Client: How can a nanobody grip a site where exposed methionines and small hydrophobic side chains lie among aspartates and arginines? The target is an Arthrobacter protein containing an antitoxin Xre/MbcA/ParS-like toxin-binding domain.

Target: MKHEPAIPGIHEVVRELTDDLGPTMVSALAGDRVRLTADDWVMEDGPEPDEDEAERLRFAYDQWQLLAAQGADRARAWFIGDNPRLGDESPVMAIHDGRFDDVRNAANAFLKEGTRSDRR

Starting nanobody: EVQLVESGGGVVQPGGSLRLSCAASGFISRGSILYWYRQAAGIERELIASIYDEVFPDYVDSVKGRFTISRDNSENTMYLQMNSLRAEDTGLYYCAKLGPGVVYNLDVSPSDMDVWGQGTLVTVSS

Backbone model:
């Protein structure tokens, strides 16, 4: 029986997100209010995000993996830019605020984009 | 189209305080990252602080504890409160906006900014 693909550890999740979005955006994704806790979390022997922070980071990681499959530059622009489906809030800040279902719906709409790229 | 205009610079004694403003004209998204830079004579512009939305300030070590960056999205304005000013804080202070699609971090290049203000002069002298 084949196992599901391995789930990356939280330090690896943070490292990958930091490489793609930068440490300030990762701190924002985690729901933090100040500065670069992401730099501490990338270290395997460093502190770990708490339960609420890790939930946000793993959610963001899942969305990033889906969107980046269609191009990292496009996914990054989507994550940090204002989104009309999110009330002109960015997906980063919506995740910060715990709006996971809203973000998932916005990401699905982005992925279903047809040959017309009139927004997203 | 966005324009940034700094104000609030002036002459102040060491230990004094100033508050700088960076007013934006045109639409600035909440997701935009805004910066304060400064430039002393003979030196390249240096980052001093950044803010994402109204809640994620960051600072270089030399200003931590003395400077406070803030942003009021409803007034389309960013601020820099500068306390305990020192002679080495003298310089031209600029606000800037990070271009879209750039990976944000503290070592982002000035060339990654898509909008700069014209600067406001701060002089700290006896």
């Amino acid at each position: 029986m084949k196992h599901e693909p391995a789930i990356p550890g939280i330090h690896e999740v943070v490292r990958e997100l930091t490489d793609d979005l930068g440490p300030t955006m990762v701190s924002a994704l985690a729901g933090d209010r100040v500065r670069l806790t992401a730099d501490d979390w990338v270290m395997e022997d460093g502190p770990e995000p708490d339960e609420d922070e890790a939930e946000r980071l793993r959610f963001a990681y899942d969305q990033w993996q889906l969107l980046a499959a269609q191009g990292a530059d496009r996914a990054r622009a989507w994550f940090i830019g204002d989104n009309p489906r999110l009330g002109d809030e960015s997906p980063v800040m919506a995740i910060h605020d715990g709006r996971f279902d809203d973000v998932r719906n916005a990401a699905n709409a982005f992925l279903k984009e047809g040959t017309r790229s009139d927004r997203r | 189209e966005v324009q940034l205009v700094e104000s609030g610079g002036g002459v102040v004694q060491p230990g004094g305080s100033l508050r700088l403003s960076c007013a934006a004209s045109g639409f600035i998204s909440r997701g935009s990252i805004l910066y304060w830079y400064r430039q002393a004579a003979g030196i390249e512009r240096e980052l001093i602080a950044s803010i994402y939305d109204e809640v994620f300030p960051d600072y270089v070590d030399s200003v931590k504890g003395r400077f406070t960056i803030s942003r009021d999205n409803s007034e389309n304005t960013m601020y820099l409160q500068m306390n305990s000013l020192r002679a080495e804080d003298t310089g031209l202070y600029y606000c800037a906006k990070l271009g879209p699609g750039v990976v944000y971090n503290l070592d982002v290049s000035p060339s990654d900014m898509d909008v700069w203000g014209q600067g406001t002069l701060v002089t700290v002298s006896s």

Consultant: It has to cover the greasy surface while leaving nearby charges either hydrated or paired. All structures and outcomes here are computed, and none has been checked by experiment. Numbering is sequential along each chain, with no antibody scheme.

Client: What does S29K+D58L do to the starting binder?

Consultant: It is predicted to diminish binding, so the start remains the baseline. Binder Ser29, in CDR1, hydrogen-bonds to target Asp82, and Asp58, in CDR2, rests against target Leu36. Lysine and leucine look like reasonable partners for those residues, but the variant has no reliable pose to explain the loss.

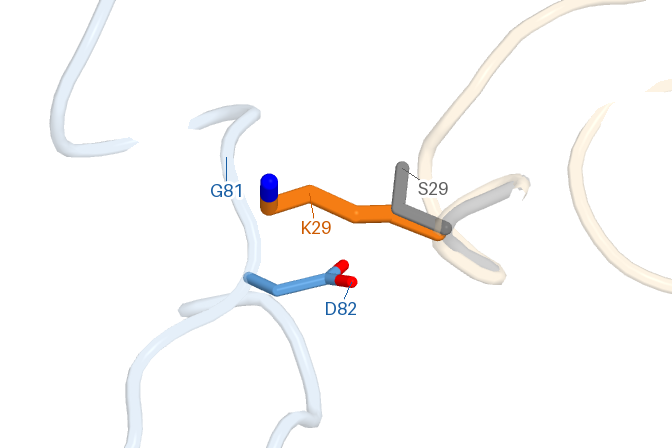
S29K overlaid on the earlier pose near target Gly81 and Asp82, with the old side chain gray, the new one orange and target residues blue. In every panel, a dashed line is a polar contact in that particular model; the text follows the consensus of the predictions, so the two can differ.

Client: And G31S+V55E?

Consultant: That is a predicted gain, and both substitutions enter the baseline. Binder Gly31 hydrogen-bonds through its backbone to target Asp82; serine instead touches target Glu89 and bonds to the side chain and backbone of Ser90. In CDR2, Val55 only grazes the target, whereas glutamate bonds to the backbone of target Arg33, though close to the like-charged Asp32. The added hydrogen bonds may outweigh that repulsion.

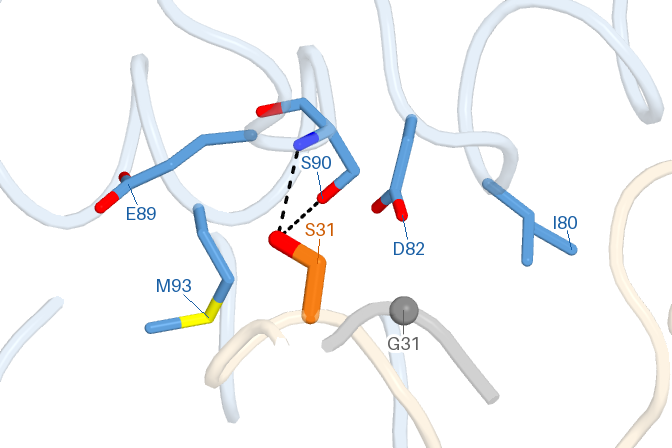
G31S beside target Asp82, Glu89 and Ser90.

Client: How does D53L+F56L+Y104L fare?

Consultant: It is predicted to be severely damaging. In the baseline, binder Asp53 touches target Met93, binder Phe56 lies against target Ser27, Ala28 and His96, and CDR3's Tyr104 covers target Met25 and Ile80. The variant cannot be placed with confidence. Leucine may be a poor replacement for broad aromatic rings, though the three effects are inseparable.

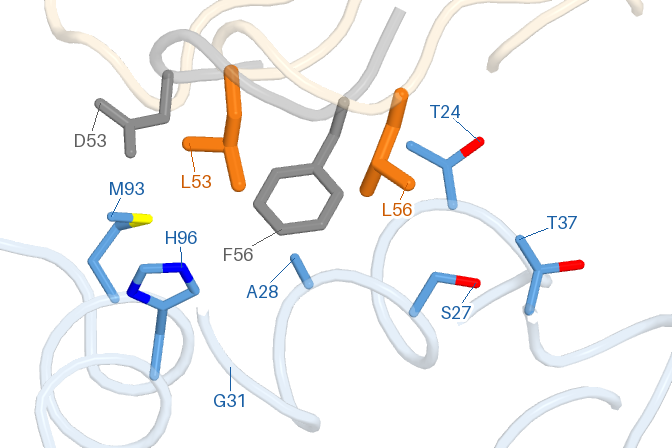
F56L and D53L with target Ser27, Ala28, Met93 and His96.

Client: What about S29D+S31E?

Consultant: A large predicted loss follows, with no dependable pose. Binder Ser29 hydrogen-bonds to target Asp82 and the Asp88 backbone, while binder Ser31 bonds to target Ser90 beside Glu89. Replacing hydroxyl donors with carboxylates probably removes those bonds and repels this acidic patch.

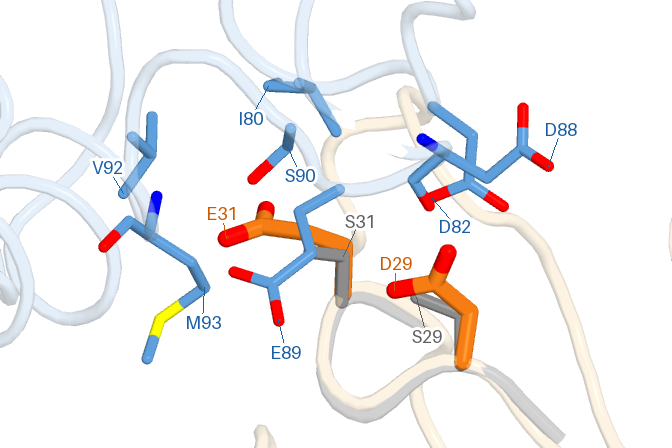
S31E and S29D overlaid on the earlier pose near target Asp82, Asp88, Glu89 and Ser90.

Client: And S31F+P57N?

Consultant: This pair is predicted to diminish binding sharply, and its placement is uncertain. Phenylalanine is bulky and cannot reproduce binder Ser31's hydrogen bonds to target Ser90. Binder Pro57 makes no steady contact, but its rigidity may help shape CDR2, so either substitution could be responsible.

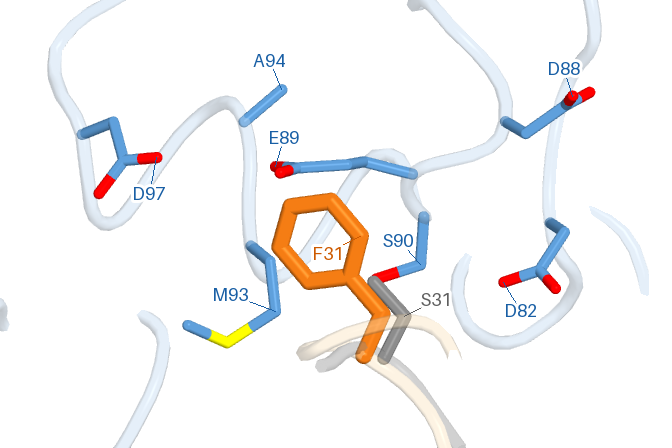
S31F overlaid on the earlier pose near target Glu89, Ser90 and Met93.

Client: What happens with S31D+S32K?

Consultant: It is predicted to be damaging. Aspartate would replace binder Ser31's hydroxyl with a negative charge near target Glu89. Binder Ser32 only brushes target Asp82, and although lysine might pair with that acid, no trustworthy pose supports the idea.

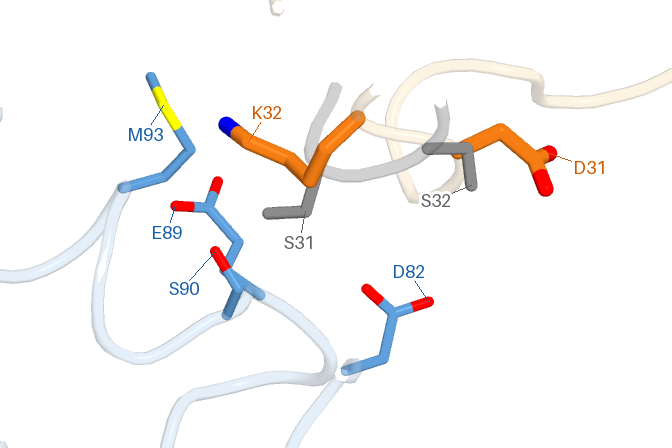
S31D and S32K overlaid on the earlier pose near target Asp82, Glu89 and Ser90.

Client: How about S31H+E55M?

Consultant: The result is a predicted loss, leaving the baseline unchanged. Binder Ser31 and Glu55 hydrogen-bond to target Ser90 and the Arg33 backbone, respectively. Histidine may be too large for the first role, and methionine is poorly suited to the second, but the new contacts are unresolved.

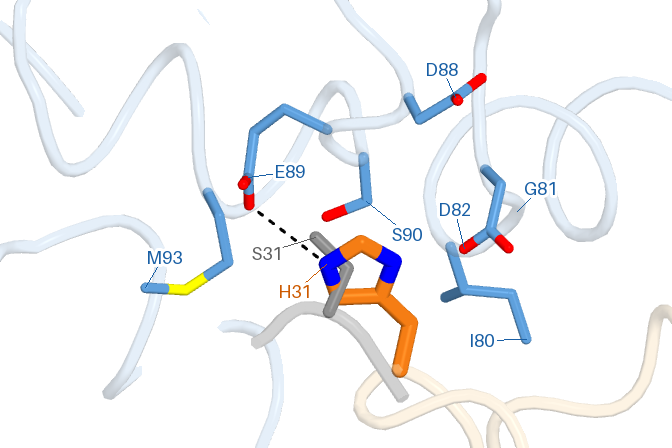
S31H beside target Asp82, Glu89 and Ser90.

Client: What does Y52G+V103A do?

Consultant: It is predicted to be very damaging, and no convincing pose emerges. Tyr52, in CDR2, covers target Met25, Ala28, Val92 and Met93 and hydrogen-bonds to Ser90. Val103, in CDR3, contacts target Arg76 and Ala77. Trimming both probably gives up much of the buried hydrophobic surface.

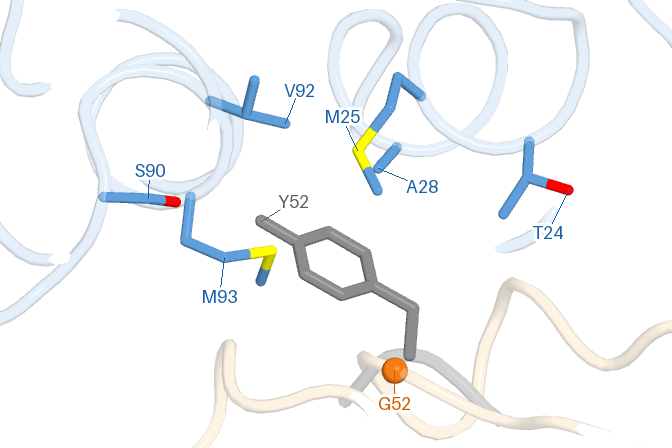
Y52G overlaid on the earlier pose near target Met25, Ala28, Val92 and Met93.

Client: And R30Q+S32H+G99R?

Consultant: Together they are predicted to boost binding, and all three join the baseline. Binder Arg30's salt bridges to target Glu89 and Asp97 disappear, and none of the new side chains touches the target steadily. The pose shifts, moving binder Ser31 from target Ser90 to lie against Gly81 and hydrogen-bond to Asp82's side chain and backbone. Direct contacts do not explain the gain, which may come from this repositioning.

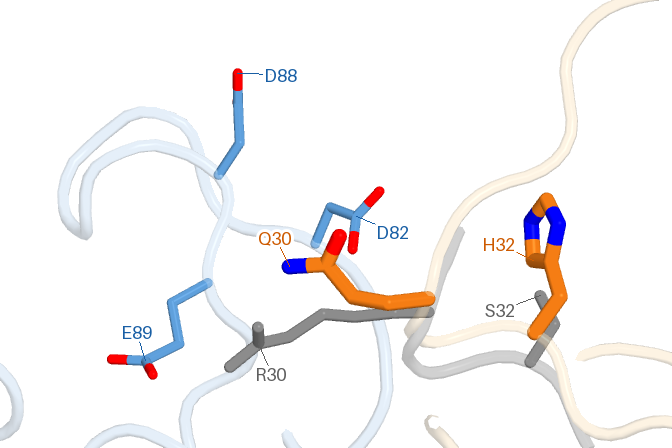
R30Q and S32H near target Asp82, Asp88 and Glu89, with the old binder overlaid on the new pose.

Client: What about I33L+F56I?

Consultant: That brings a large predicted loss, without a reliable pose. Binder Ile33 sits against target Met25 and Ile80, and binder Phe56 against target Thr24, Ala28 and Met93. Both replacements remain hydrophobic, suggesting that shape matters at one or both positions.

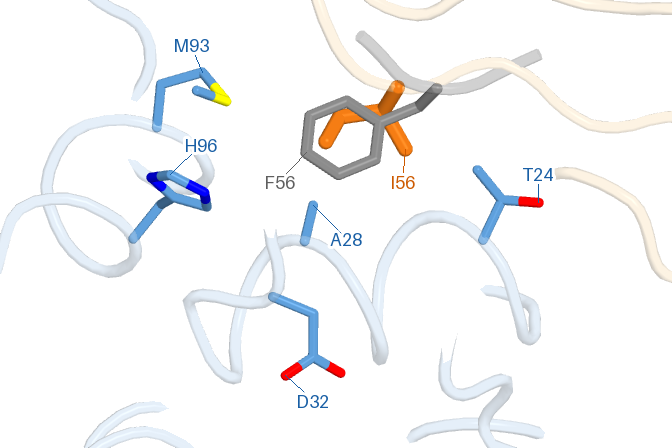
F56I beside target Thr24, Ala28 and Met93.

Client: How does Y52W+V102A compare?

Consultant: It is predicted to be advantageous and becomes the baseline. In the shifted pose, binder Tyr52 touches target Met25 and Met93 and bonds to Ser90. Tryptophan gives up that bond but also reaches target Ala28 and Val92, plausibly suiting this nonpolar patch better. Binder residue 102 only skims target Arg76 either way. Binder Arg99 also gains a salt bridge to target Asp73, so tryptophan cannot take sole credit.

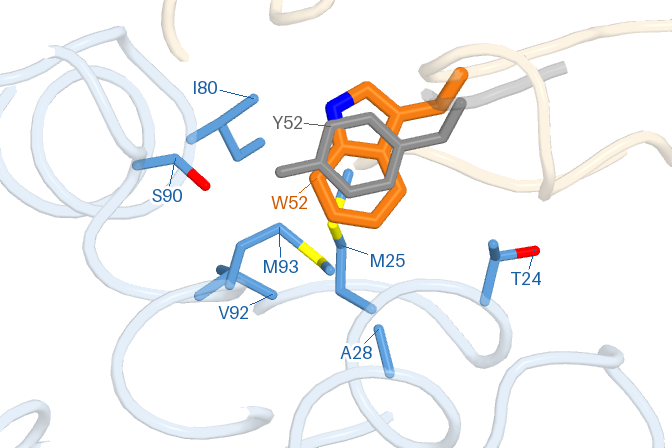
Y52W among target Met25, Ala28, Val92 and Met93.

Client: And W52F+Y104F?

Consultant: The pair is predicted to be tolerated, with no clear change, so the baseline stays. Binder Phe52 keeps target Met25, Val92 and Met93 but loses Ala28. Binder Phe104 covers target Thr24 and Met25 as tyrosine does, suggesting the hydroxyl is dispensable. New contacts, from binder Ser31 to target Ile80's backbone and binder Pro100 to target Ala77, may offset the smaller ring at 52.

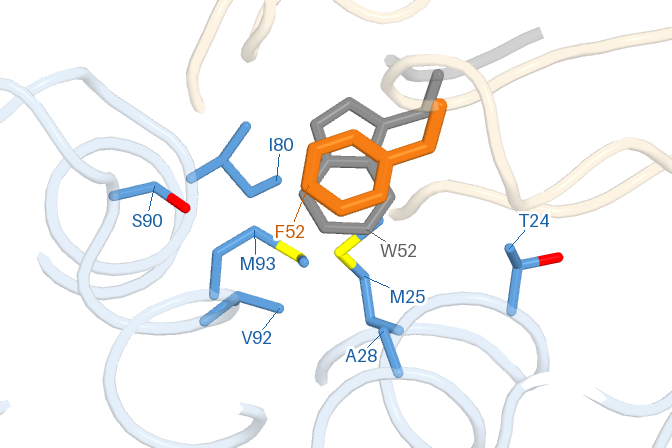
W52F among target Met25, Ala28, Val92 and Met93.

Client: What does D53S+P110L do?

Consultant: It is predicted to be neutral and is not carried forward. Binder Asp53 scarcely reaches target Met93, and serine makes no lasting contact. Neither does proline or leucine at CDR3 position 110, so there seems little to gain or lose.

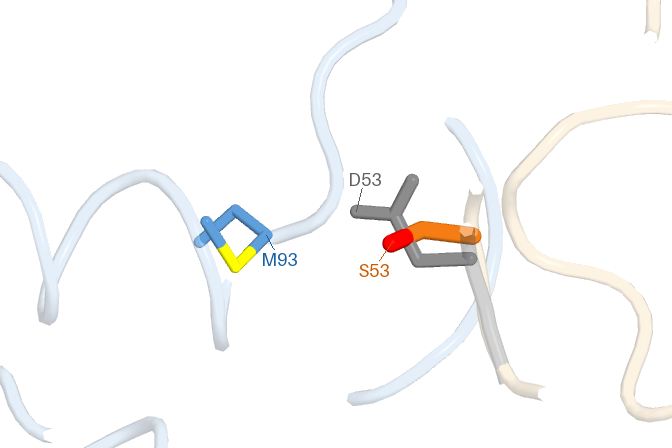
D53S near target Met93.

Client: How about W52Y+Y104W?

Consultant: This variant is predicted to diminish binding greatly. Binder Tyr52 regains the bond to target Ser90 but loses Met25 and Ala28, while binder Trp104 still touches target Thr24 and Met25. Binder Ile33 and Phe56 also lose target Met25 and Thr24, respectively. New contacts from binder Ser31, Asp58 and Pro100 apparently cannot compensate. The bulkier ring at 104 may displace its neighbors, but its effect is not isolated.

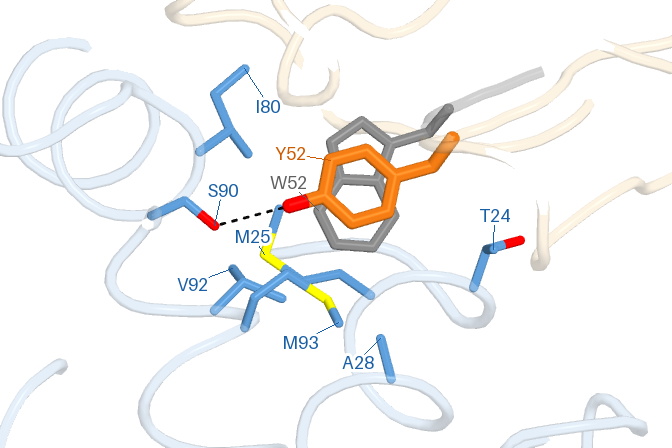
W52Y among target Met25, Ala28, Ser90, Val92 and Met93.

Client: And E55R+V103A+Y104F?

Consultant: The predicted loss is large. Binder Glu55 forms a salt bridge with target Arg33 in the baseline, whereas arginine puts two positive charges together. Binder Ala103 keeps target Arg76 but loses valine's contacts with Asp20 and Leu21, and binder Ile33 slips off target Met25. Binder Phe104 retains its contacts and also appears in a tolerated variant, so the other two substitutions are likelier causes.

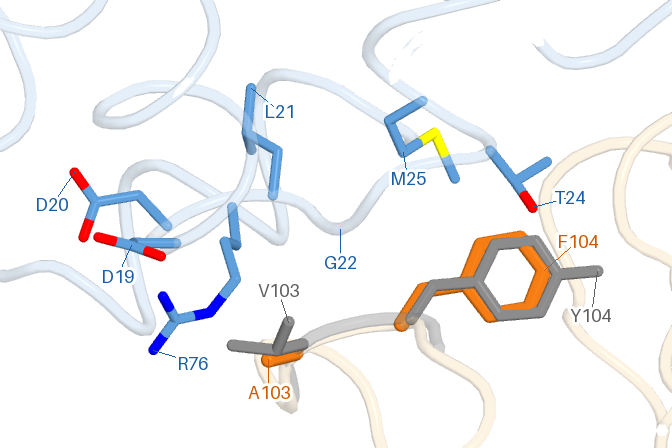
Y104F and V103A with target Asp20, Leu21, Thr24, Met25 and Arg76.

Client: Which design comes out best overall?

Consultant: The one carrying R30Q+G31S+S32H+Y52W+V55E+G99R+V102A. It is predicted to bind far better than the start, with moderate confidence in its modelled interface.

Its sequence: EVQLVESGGGVVQPGGSLRLSCAASGFISQSHILYWYRQAAGIERELIASIWDEEFPDYVDSVKGRFTISRDNSENTMYLQMNSLRAEDTGLYYCAKLRPGAVYNLDVSPSDMDVWGQGTLVTVSS

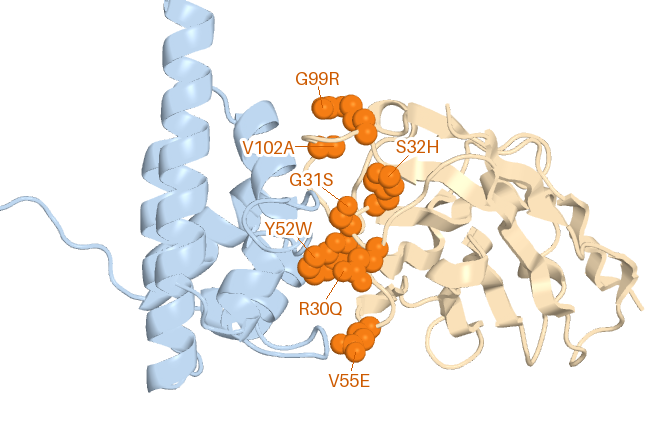
The final complex, with the target pale blue, the binder pale orange and side chains that differ from the start as orange spheres.

Client: So what does this target want from a binder?

Consultant: The predictions favor a well-fitted hydrophobic center. That means tryptophan, or perhaps phenylalanine, at binder position 52 over target Met25, Ala28, Val92 and Met93, supported by binder Ile33, Phe56, Val103 and tyrosine or phenylalanine at 104. Around it, they favor small hydrogen-bond donors at binder 29 and 31 facing target Asp82, and complementary charges: binder Glu55, Asp58 and Arg99 opposite target Arg33, Arg35 and Asp73, respectively.

They disfavor acidic or bulky residues at binder 31, a positive charge at 55, aliphatic replacements for Phe56, and stripping back 52 and 103. Because every variant combines substitutions, each single-position preference remains an inference.